Swapping residues in an antibody Fv against a YgaB family protein

The target is a YgaB family protein from Bacillus alveayuensis.

Target sequence: MQSRFDQLVREQLATMEKLLFIQGEMERCQQLQTLLQDDEMIQEVESQISEMRQQLHNIQKTFERQTEEVIKTYQLEHI

Starting heavy chain (HC) and light chain (LC) variable domains, each numbered sequentially: VH: EVQLQQSGPELEKPGASVKISCKASGYDFSYYAMNWVKQSNGKSLEWIGNIIPLVDLISYNQKFKGRATLTVDKSSSTAYMQLKSLTSEDSAVYYCARADRFSLTFDYWGQGTTLTVSS VL: DIQMTQSPASLSASVGETVTITCRASKNIYSLLAWYQQKQGKSPQLLVYNANNLAEGVPSRFSGSGSGTQFSLKINSLQPEDFGSYYCQHTSPLRTTFGGGTKLEIK

The predicted pose of the binder on its target:
Amino acid sequence: MQSRFDQLVREQLATMEKLLFIQGEMERCQQLQTLLQDDEMIQEVESQISEMRQQLHNIQKTFERQTEEVIKTYQLEHI
Amino acid sequence: EVQLQQSGPELEKPGASVKISCKASGYDFSYYAMNWVKQSNGKSLEWIGNIIPLVDLISYNQKFKGRATLTVDKSSSTAYMQLKSLTSEDSAVYYCARADRFSLTFDYWGQGTTLTVSS
Amino acid sequence: DIQMTQSPASLSASVGETVTITCRASKNIYSLLAWYQQKQGKSPQLLVYNANNLAEGVPSRFSGSGSGTQFSLKINSLQPEDFGSYYCQHTSPLRTTFGGGTKLEIK
Repeated sequence: MQSRFDQLVREQLATMEKLLFIQGEMERCQQLQTLLQDDEMIQEVESQISEMRQQLHNIQKTFERQTEEVIKTYQLEHI
Repeated sequence: EVQLQQSGPELEKPGASVKISCKASGYDFSYYAMNWVKQSNGKSLEWIGNIIPLVDLISYNQKFKGRATLTVDKSSSTAYMQLKSLTSEDSAVYYCARADRFSLTFDYWGQGTTLTVSS
Repeated sequence: DIQMTQSPASLSASVGETVTITCRASKNIYSLLAWYQQKQGKSPQLLVYNANNLAEGVPSRFSGSGSGTQFSLKINSLQPEDFGSYYCQHTSPLRTTFGGGTKLEIK
């Protein structure tokens, strides 16, 4: 039995997977940055981290919206 | 076994567009960057860009920005590279290549797709 | 952007000889360099990663060395299957550049 609630939860979990992935990639790049000594290469890695941070922000907003939808759908289906 | 299977040869006229596919198998497609490389005259290699399928994170070589478009279809584990406004200088062999997550080297390559743009 | 200058552009050598191909980066790239072999009509194949580590299955007659801006690929005791083209690559997150290539011809 596939409910609207179950579908929204699966979508939320998929968004969480993406969030965890990009956090891990950002951490890897930040660790690489601590090993660099050339200012220009440090700035290039900072630019890549900034792009990933923007993607992380967008994913977090999507997760928050999905969380609100899951809660609303649960309340409507279980009143 | 990791495999990258590209679409077949293309013959196009100047001004047209082309879309080349790269079907991946043998690994978790979503977690590895897919890169595209142009080889001109059987010699020089140029990086076009890459895409990380899980998050649709895309980077382009500035030379190709605005003309190349990278997309993926995760359900079929297929990457696409579209190149528009073709000129004879776009005649080349195009490769897809998977980047290793740790060394970032291209450890698996497709067989190549020949594009011929004749005036 | 980092430019990779590869030399020589071509060379010829006999089976059994030792050859060295060089690659120079326009900036310090530490050990973030790979080497690829491309046989005629085939896709490139990874030989060396992180400047001096042989990829799996690569014969020990290949070796990479260098760091910073100067790198080398050495092939000891050339075999007939070693002819083809060789490329260096600067590897970095989300961006990369290739050297111009070296065509190795076996006499």

All structures and changes in binding described here are predictions from a computer model, not laboratory observations.

The first mutant, LC S92L in CDR-L3, had higher predicted affinity than the starting design. The serine had made no lasting contact with the target, whereas the leucine rested against target M41. Nearby, LC L94 picked up target E44 and V45, although LC P93 lost target C29. Leucine and methionine both have nonpolar side chains, so the gain plausibly came from covering a hydrophobic surface that serine had left unused. This mutant became the working design.

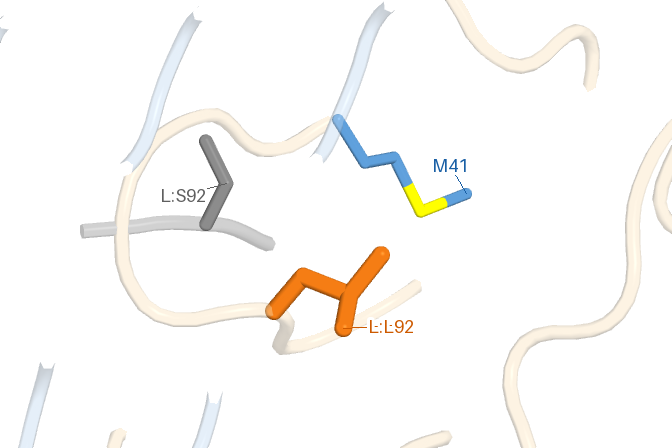
LC S92L beside target M41, with the old side chain in gray, the new one in orange and target residues in blue. These views use one predicted model apiece and draw its polar contacts as dashes; the discussion ignores those that don't recur across predictions.

LC P93E, one position along, made predicted affinity much lower. The proline had lain against target L32, and with glutamate the model could not place the antibody reliably, so there were no new contacts to read. A charge beside a leucine is a likely liability, and removing the proline ring may also have loosened the loop. Proline stayed.

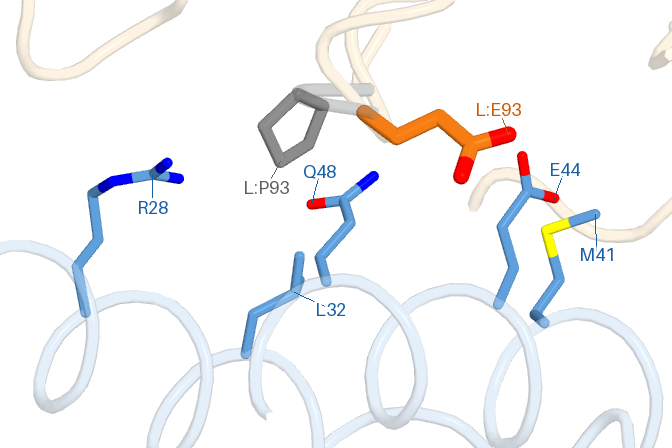
LC P93E with target R28, L32, M41, E44 and Q48.

In CDR-L1, LC Y30W lowered predicted affinity. In the working design, the tyrosine formed a hydrogen bond to the backbone of target L35. Tryptophan leaned on that residue without making the bond, while LC L94 traded target E44 for C29. A larger ring apparently did not make up for the missing polar contact, and the swap was dropped.

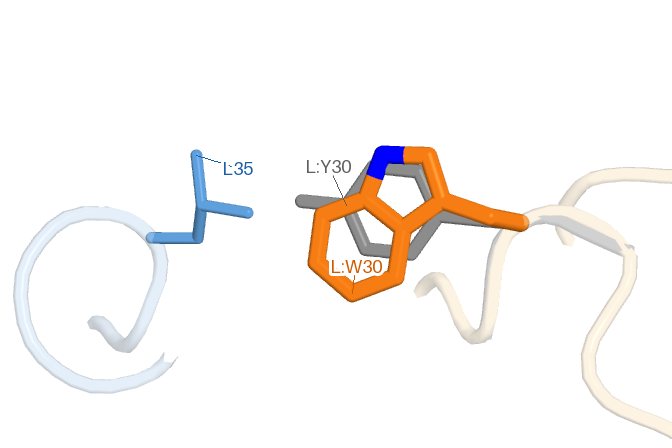
LC Y30W near target L35, with the old binder superimposed on the new pose.

Combining LC Y30D+S31N+L92S+P93M gave a much lower predicted affinity. These swaps replaced the tyrosine bonded to target L35, the leucine on target M41 and the proline on target L32, along with a serine that had no regular partner. No dependable binding geometry emerged. Reversing the earlier gain at LC 92 probably contributed, but the loss could not be assigned to any one swap, and none was kept.

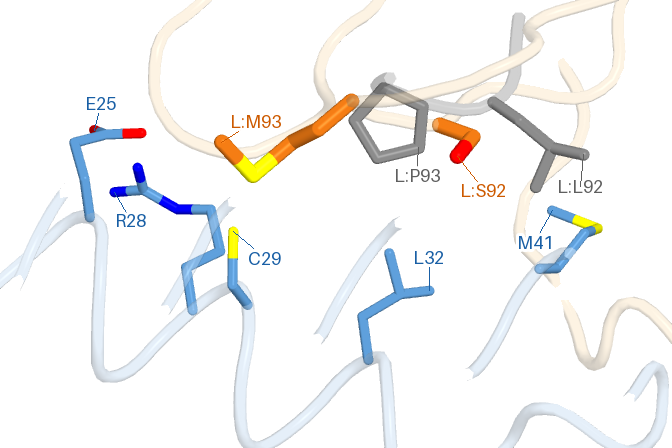
LC P93M and L92S with target E25, R28, C29, L32 and M41.

With HC V55Y in CDR-H2, predicted affinity again came out much lower. The valine had nestled among target K18, F21 and I22, with its backbone hydrogen-bonded to target Q55. The tyrosine mutant's position on the target was too uncertain to interpret. A pocket that suits a compact valine may simply have no room for an aromatic ring, and the working design kept its valine.

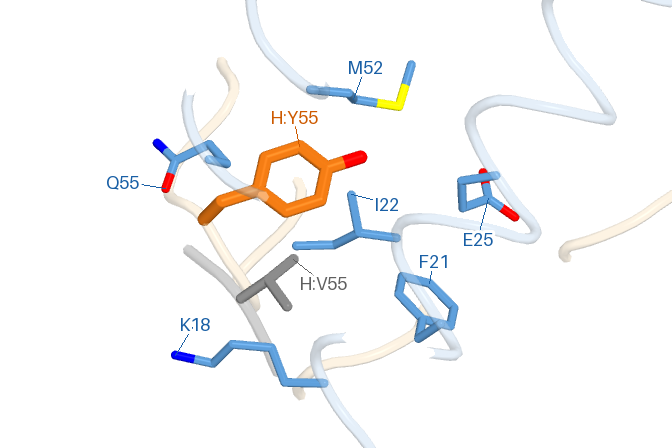
HC V55Y with target K18, F21, I22, E25, M52 and Q55.

A mutant spanning both chains, HC Y31N+I58S+S59I with LC L94P, had lower predicted affinity. HC Y31 in CDR-H1 had hydrogen-bonded to target E17 and lain against target F21, and LC L94 had covered target E44, V45 and Q48. In CDR-H2, HC I58 had no consistent contact, and HC S59 only grazed target Q48. The model found no trustworthy arrangement for this mutant. Losing the aromatic ring or constraining CDR-L3 with another proline could each have mattered, and the whole set was discarded.

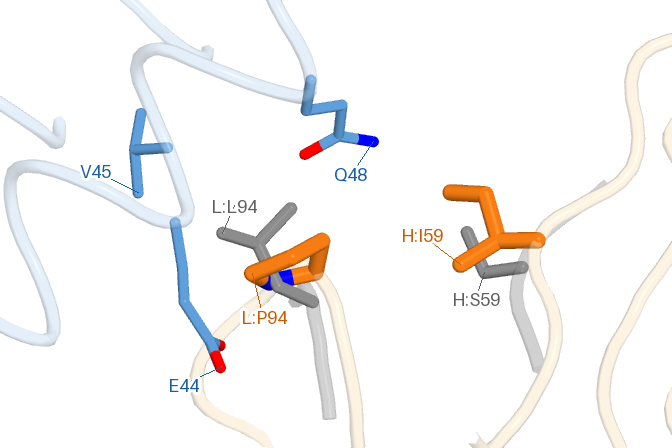
LC L94P and HC S59I with target E44, V45 and Q48.

HC F102E, in CDR-H3, raised predicted affinity. Neither the phenylalanine nor the glutamate held a stable contact with the target in this comparison, so the contacts did not explain the result. One possibility is that a negative charge suited the neighborhood of the positive target R28 better than an unused hydrophobic ring did. The swap joined LC S92L in the working design.

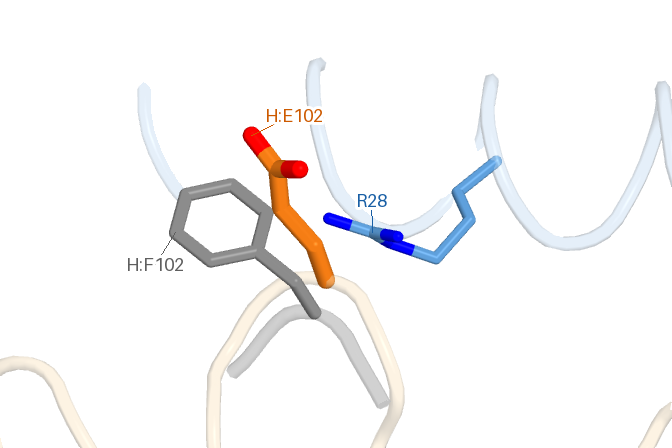
HC F102E near target R28.

Predicted affinity was lower after LC K27R in CDR-L1. The lysine had formed salt bridges with target D38 and E40 while lying alongside target D38 and M41. Arginine preserved the salt bridges but settled against target E40 instead. Leaving the methionine may have carried a cost in this setting, a reminder that side chains of equal charge can fit differently. Lysine was retained.

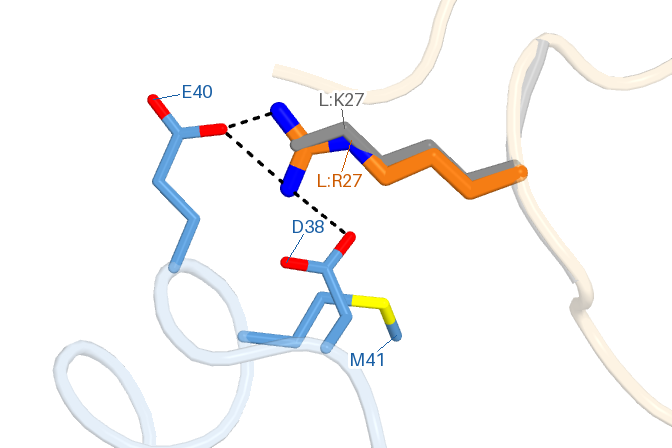
LC K27R with target D38, E40 and M41.

At the same position, LC K27H also lowered predicted affinity. Histidine only brushed target D38, the salt bridges disappeared, and LC L92 lost its hold on target M41. Histidine is shorter than lysine and mostly uncharged at neutral pH, which probably made it a poor partner for this acidic patch. The working design was unchanged.

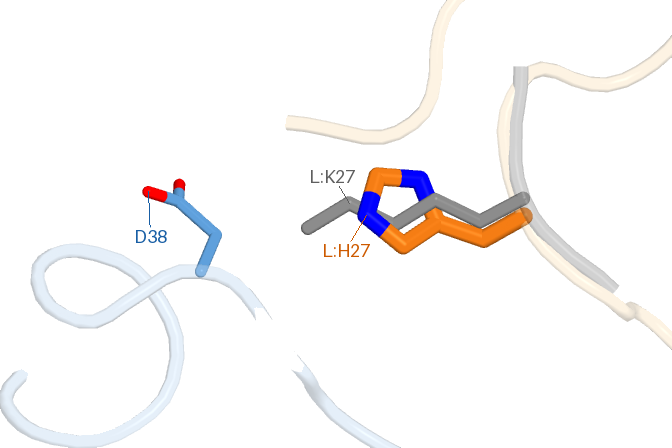
LC K27H near target D38, with the old binder superimposed on the new pose.

For LC K27R+Y30D+T91V+R95K, predicted affinity was much higher. LC R27 maintained the salt bridges to target D38 and E40. LC D30 stayed against target L36, as the tyrosine had, but hydrogen-bonded to the backbone of target Q37 instead of L35. In CDR-L3, position 91 had no persistent contact as either threonine or valine, while LC K95 formed a salt bridge with target E44, which the arginine had by then been only skimming.

The changes reached beyond the swapped residues. HC V55 gained target I59, and HC R101 came against target F21, though also close to the like-charged target R28. HC L57 left target E51 and M52, and LC L94 left target E44. This pattern suggests that the antibody had settled a little differently, and no single swap could take the credit. LC K27R had been unfavorable alone and LC Y30D had belonged to an unfavorable set, which shows why a swap must be judged in context. All four were carried into the working design.

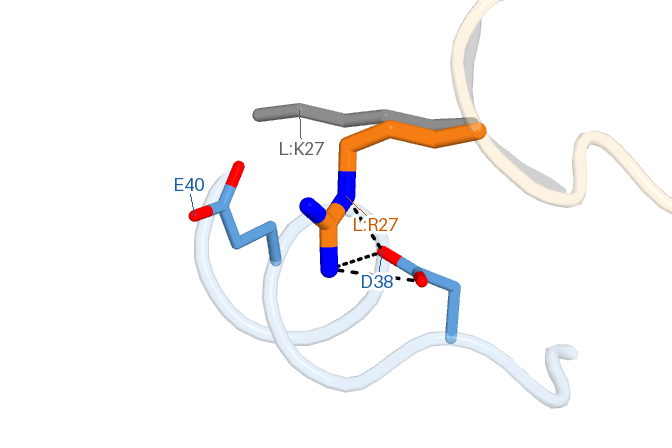
LC K27R, one swap of the set, with target D38 and E40 and the old binder superimposed on the new pose.

Reversing a charge in CDR-H3 with HC R101D left predicted affinity about the same. The arginine had touched target F21 and formed a salt bridge with target E25, at the price of sitting near target R28. Aspartate gave up those partners and engaged R28 through a salt bridge and a backbone hydrogen bond. With opposite charges close together on the target, one pairing seems to have substituted for the other. Arginine stayed in place.

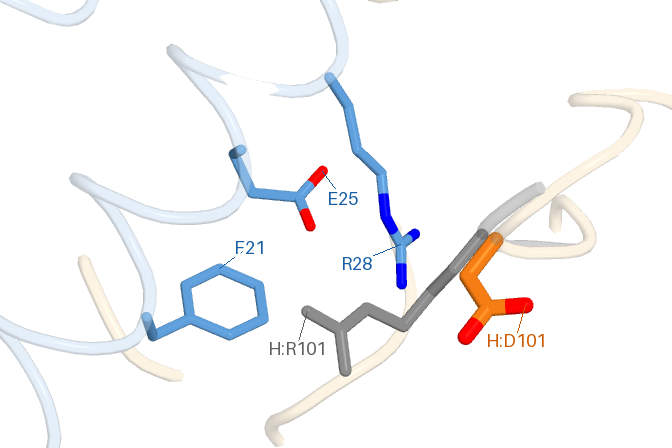
HC R101D with target F21, E25 and R28.

LC L94I in CDR-L3 brought predicted affinity down. The leucine now spanned target Q48, E51 and M52, with a backbone hydrogen bond to Q48. Isoleucine touched only Q48 and lacked that bond. HC L57 regained target M52, but HC V55 lost target I59. Isoleucine branches right next to the backbone, which may have fitted this loop awkwardly, and the swap was set aside.

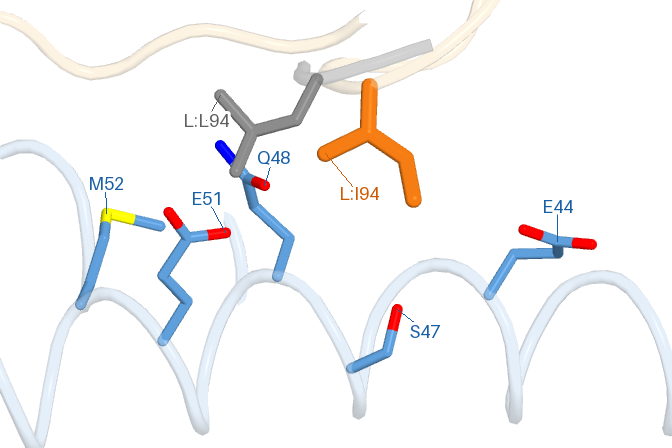
LC L94I with target E44, S47, Q48, E51 and M52.

HC K101 was the product of the next swap, HC R101K, and predicted affinity was essentially unchanged. Lysine made only glancing contact with target F21 and R28 and did not keep the salt bridge to target E25, while LC L94 slipped off target E51. Together with the aspartate result, this suggested that the arginine's contacts added little net benefit. The working design remained as it was.

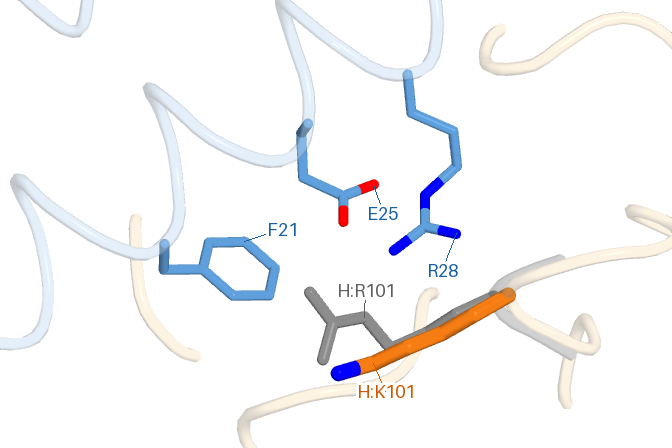
HC R101K with target F21, E25 and R28.

The mutant LC D30N+L32I+P93I+L94V had lower predicted affinity. LC N30 stayed on target L36 but moved the hydrogen bond from the backbone of target Q37 to that of L35. LC L32 in CDR-L1 had rested on target L32, which the isoleucine hardly reached. LC I93 added target V45 and Q48 to the proline's partners, target C29 and L32, whereas LC V94 kept only a faint contact with target Q48.

Elsewhere, LC N28 hydrogen-bonded to target Q37 and LC I29 met target M41. HC R101 exchanged target F21 for a backbone hydrogen bond to target R28, and HC V55 lost target I59. The new contacts evidently did not offset the losses, though the swaps could not be judged separately. The set was not adopted.

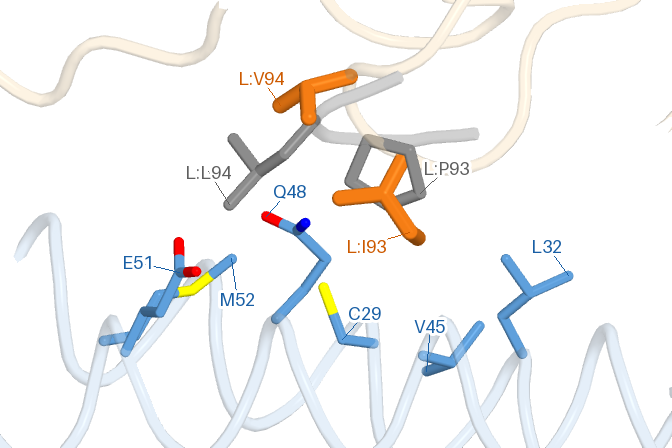
LC P93I and L94V with target C29, L32, V45, Q48, E51 and M52.

Back in CDR-H2, HC V55S made predicted affinity much lower. Serine preserved the backbone hydrogen bond to target Q55 and touched target I22, but gave up the valine's contacts with target K18, F21 and I59. Farther away, LC K95 no longer lay against target E44, and LC N28 met target D38. Since both a small polar residue and a bulky aromatic one had fared badly, this pocket appeared to need a compact nonpolar side chain. Valine was kept.

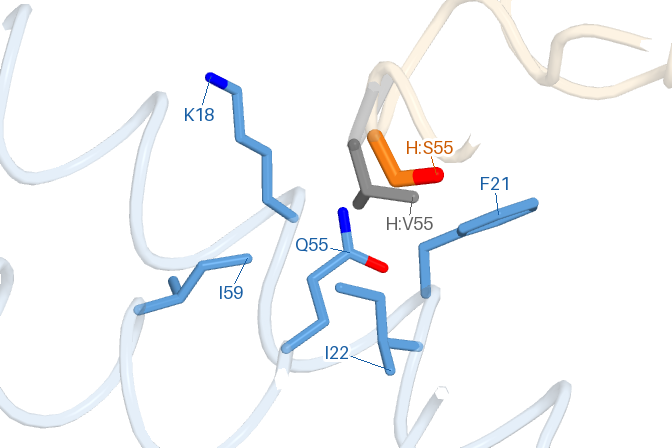
HC V55S with target K18, F21, I22, Q55 and I59.

There was no clear change in predicted affinity with LC L94N. Asparagine remained against target Q48 and, in place of the leucine's other contacts, hydrogen-bonded to target S47 and the backbone of target E44. HC L57 took up target E51, M52 and Q55, while HC V55 lost target I59. The new bonds and the heavy chain's extra coverage may have balanced what was lost. The working design kept leucine.

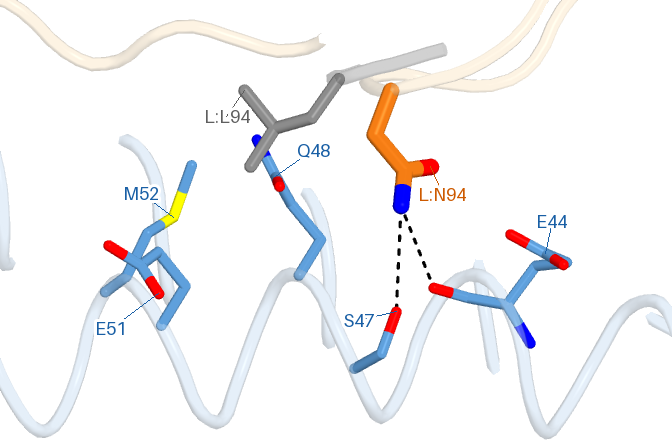
LC L94N with target E44, S47, Q48, E51 and M52.

Removing that side chain altogether, with LC L94G, also left predicted affinity roughly level. Glycine scarcely met target Q48, but HC L57 again covered target E51, M52 and Q55, and HC V55 again lost target I59. The leucine's contacts thus seemed replaceable, which implies that isoleucine had suffered from its shape more than from lost contact alone. This swap was not carried forward either.

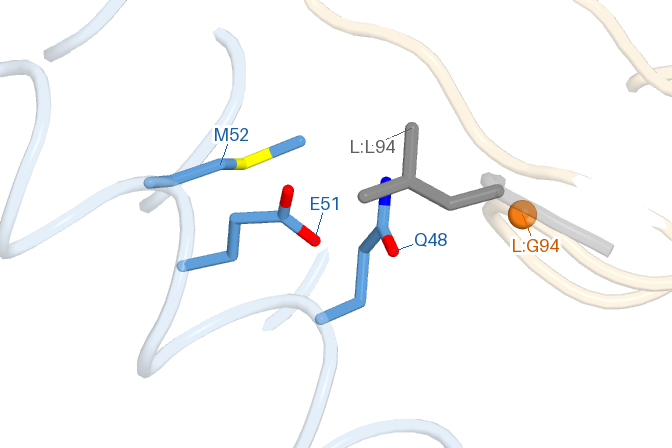
LC L94G with target Q48, E51 and M52.

The best design overall carried HC F102E and LC K27R+Y30D+T91V+S92L+R95K, and its predicted affinity was much higher than that of the starting design. In its confidently modelled interface, HC E102 formed a salt bridge with target R28, LC L92 lay against target E44, and the framework residue LC I2 touched target M41.

Final sequences: VH: EVQLQQSGPELEKPGASVKISCKASGYDFSYYAMNWVKQSNGKSLEWIGNIIPLVDLISYNQKFKGRATLTVDKSSSTAYMQLKSLTSEDSAVYYCARADRESLTFDYWGQGTTLTVSS VL: DIQMTQSPASLSASVGETVTITCRASRNIDSLLAWYQQKQGKSPQLLVYNANNLAEGVPSRFSGSGSGTQFSLKINSLQPEDFGSYYCQHVLPLKTTFGGGTKLEIK

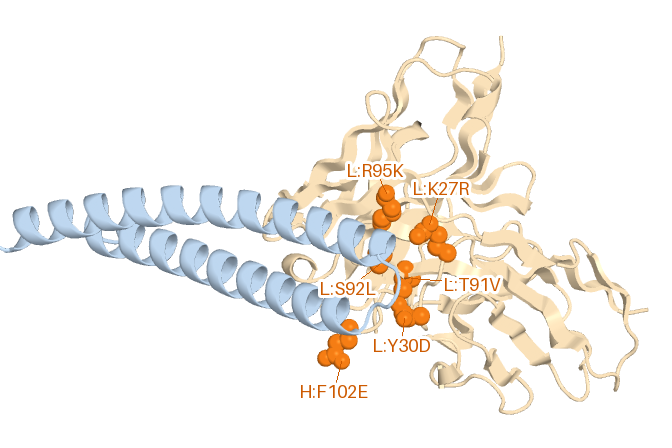
The whole final complex, with the target in pale blue, the binder in pale orange and side chains that differ from the start as orange spheres.

Against this target, the predictions favor hydrophobic coverage of the helical surface, supported by matched charges. Target F21 and its neighbors are held by HC Y31, I52, L54 and V55. Position 55 is especially demanding, preferring compact, nonpolar valine to either serine or tyrosine. On the light chain, leucine is favored over serine at 92, and LC L32 and P93 cover target L32, with P93 also on target C29.

The favored charges are a long, positive side chain at LC 27 for target D38 and E40, and glutamate at HC 102 near target R28. The best combination also put lysine at LC 95 for target E44 and aspartate at LC 30 to bond with the target's loop backbone, although neither swap was tested alone. HC 101 accepts either charge, and LC 94 tolerates leucine, asparagine or glycine. The predictions argue against glutamate at LC 93, histidine at LC 27, tryptophan at LC 30 and isoleucine at LC 94, and against assuming that a swap will behave the same alone as in combination.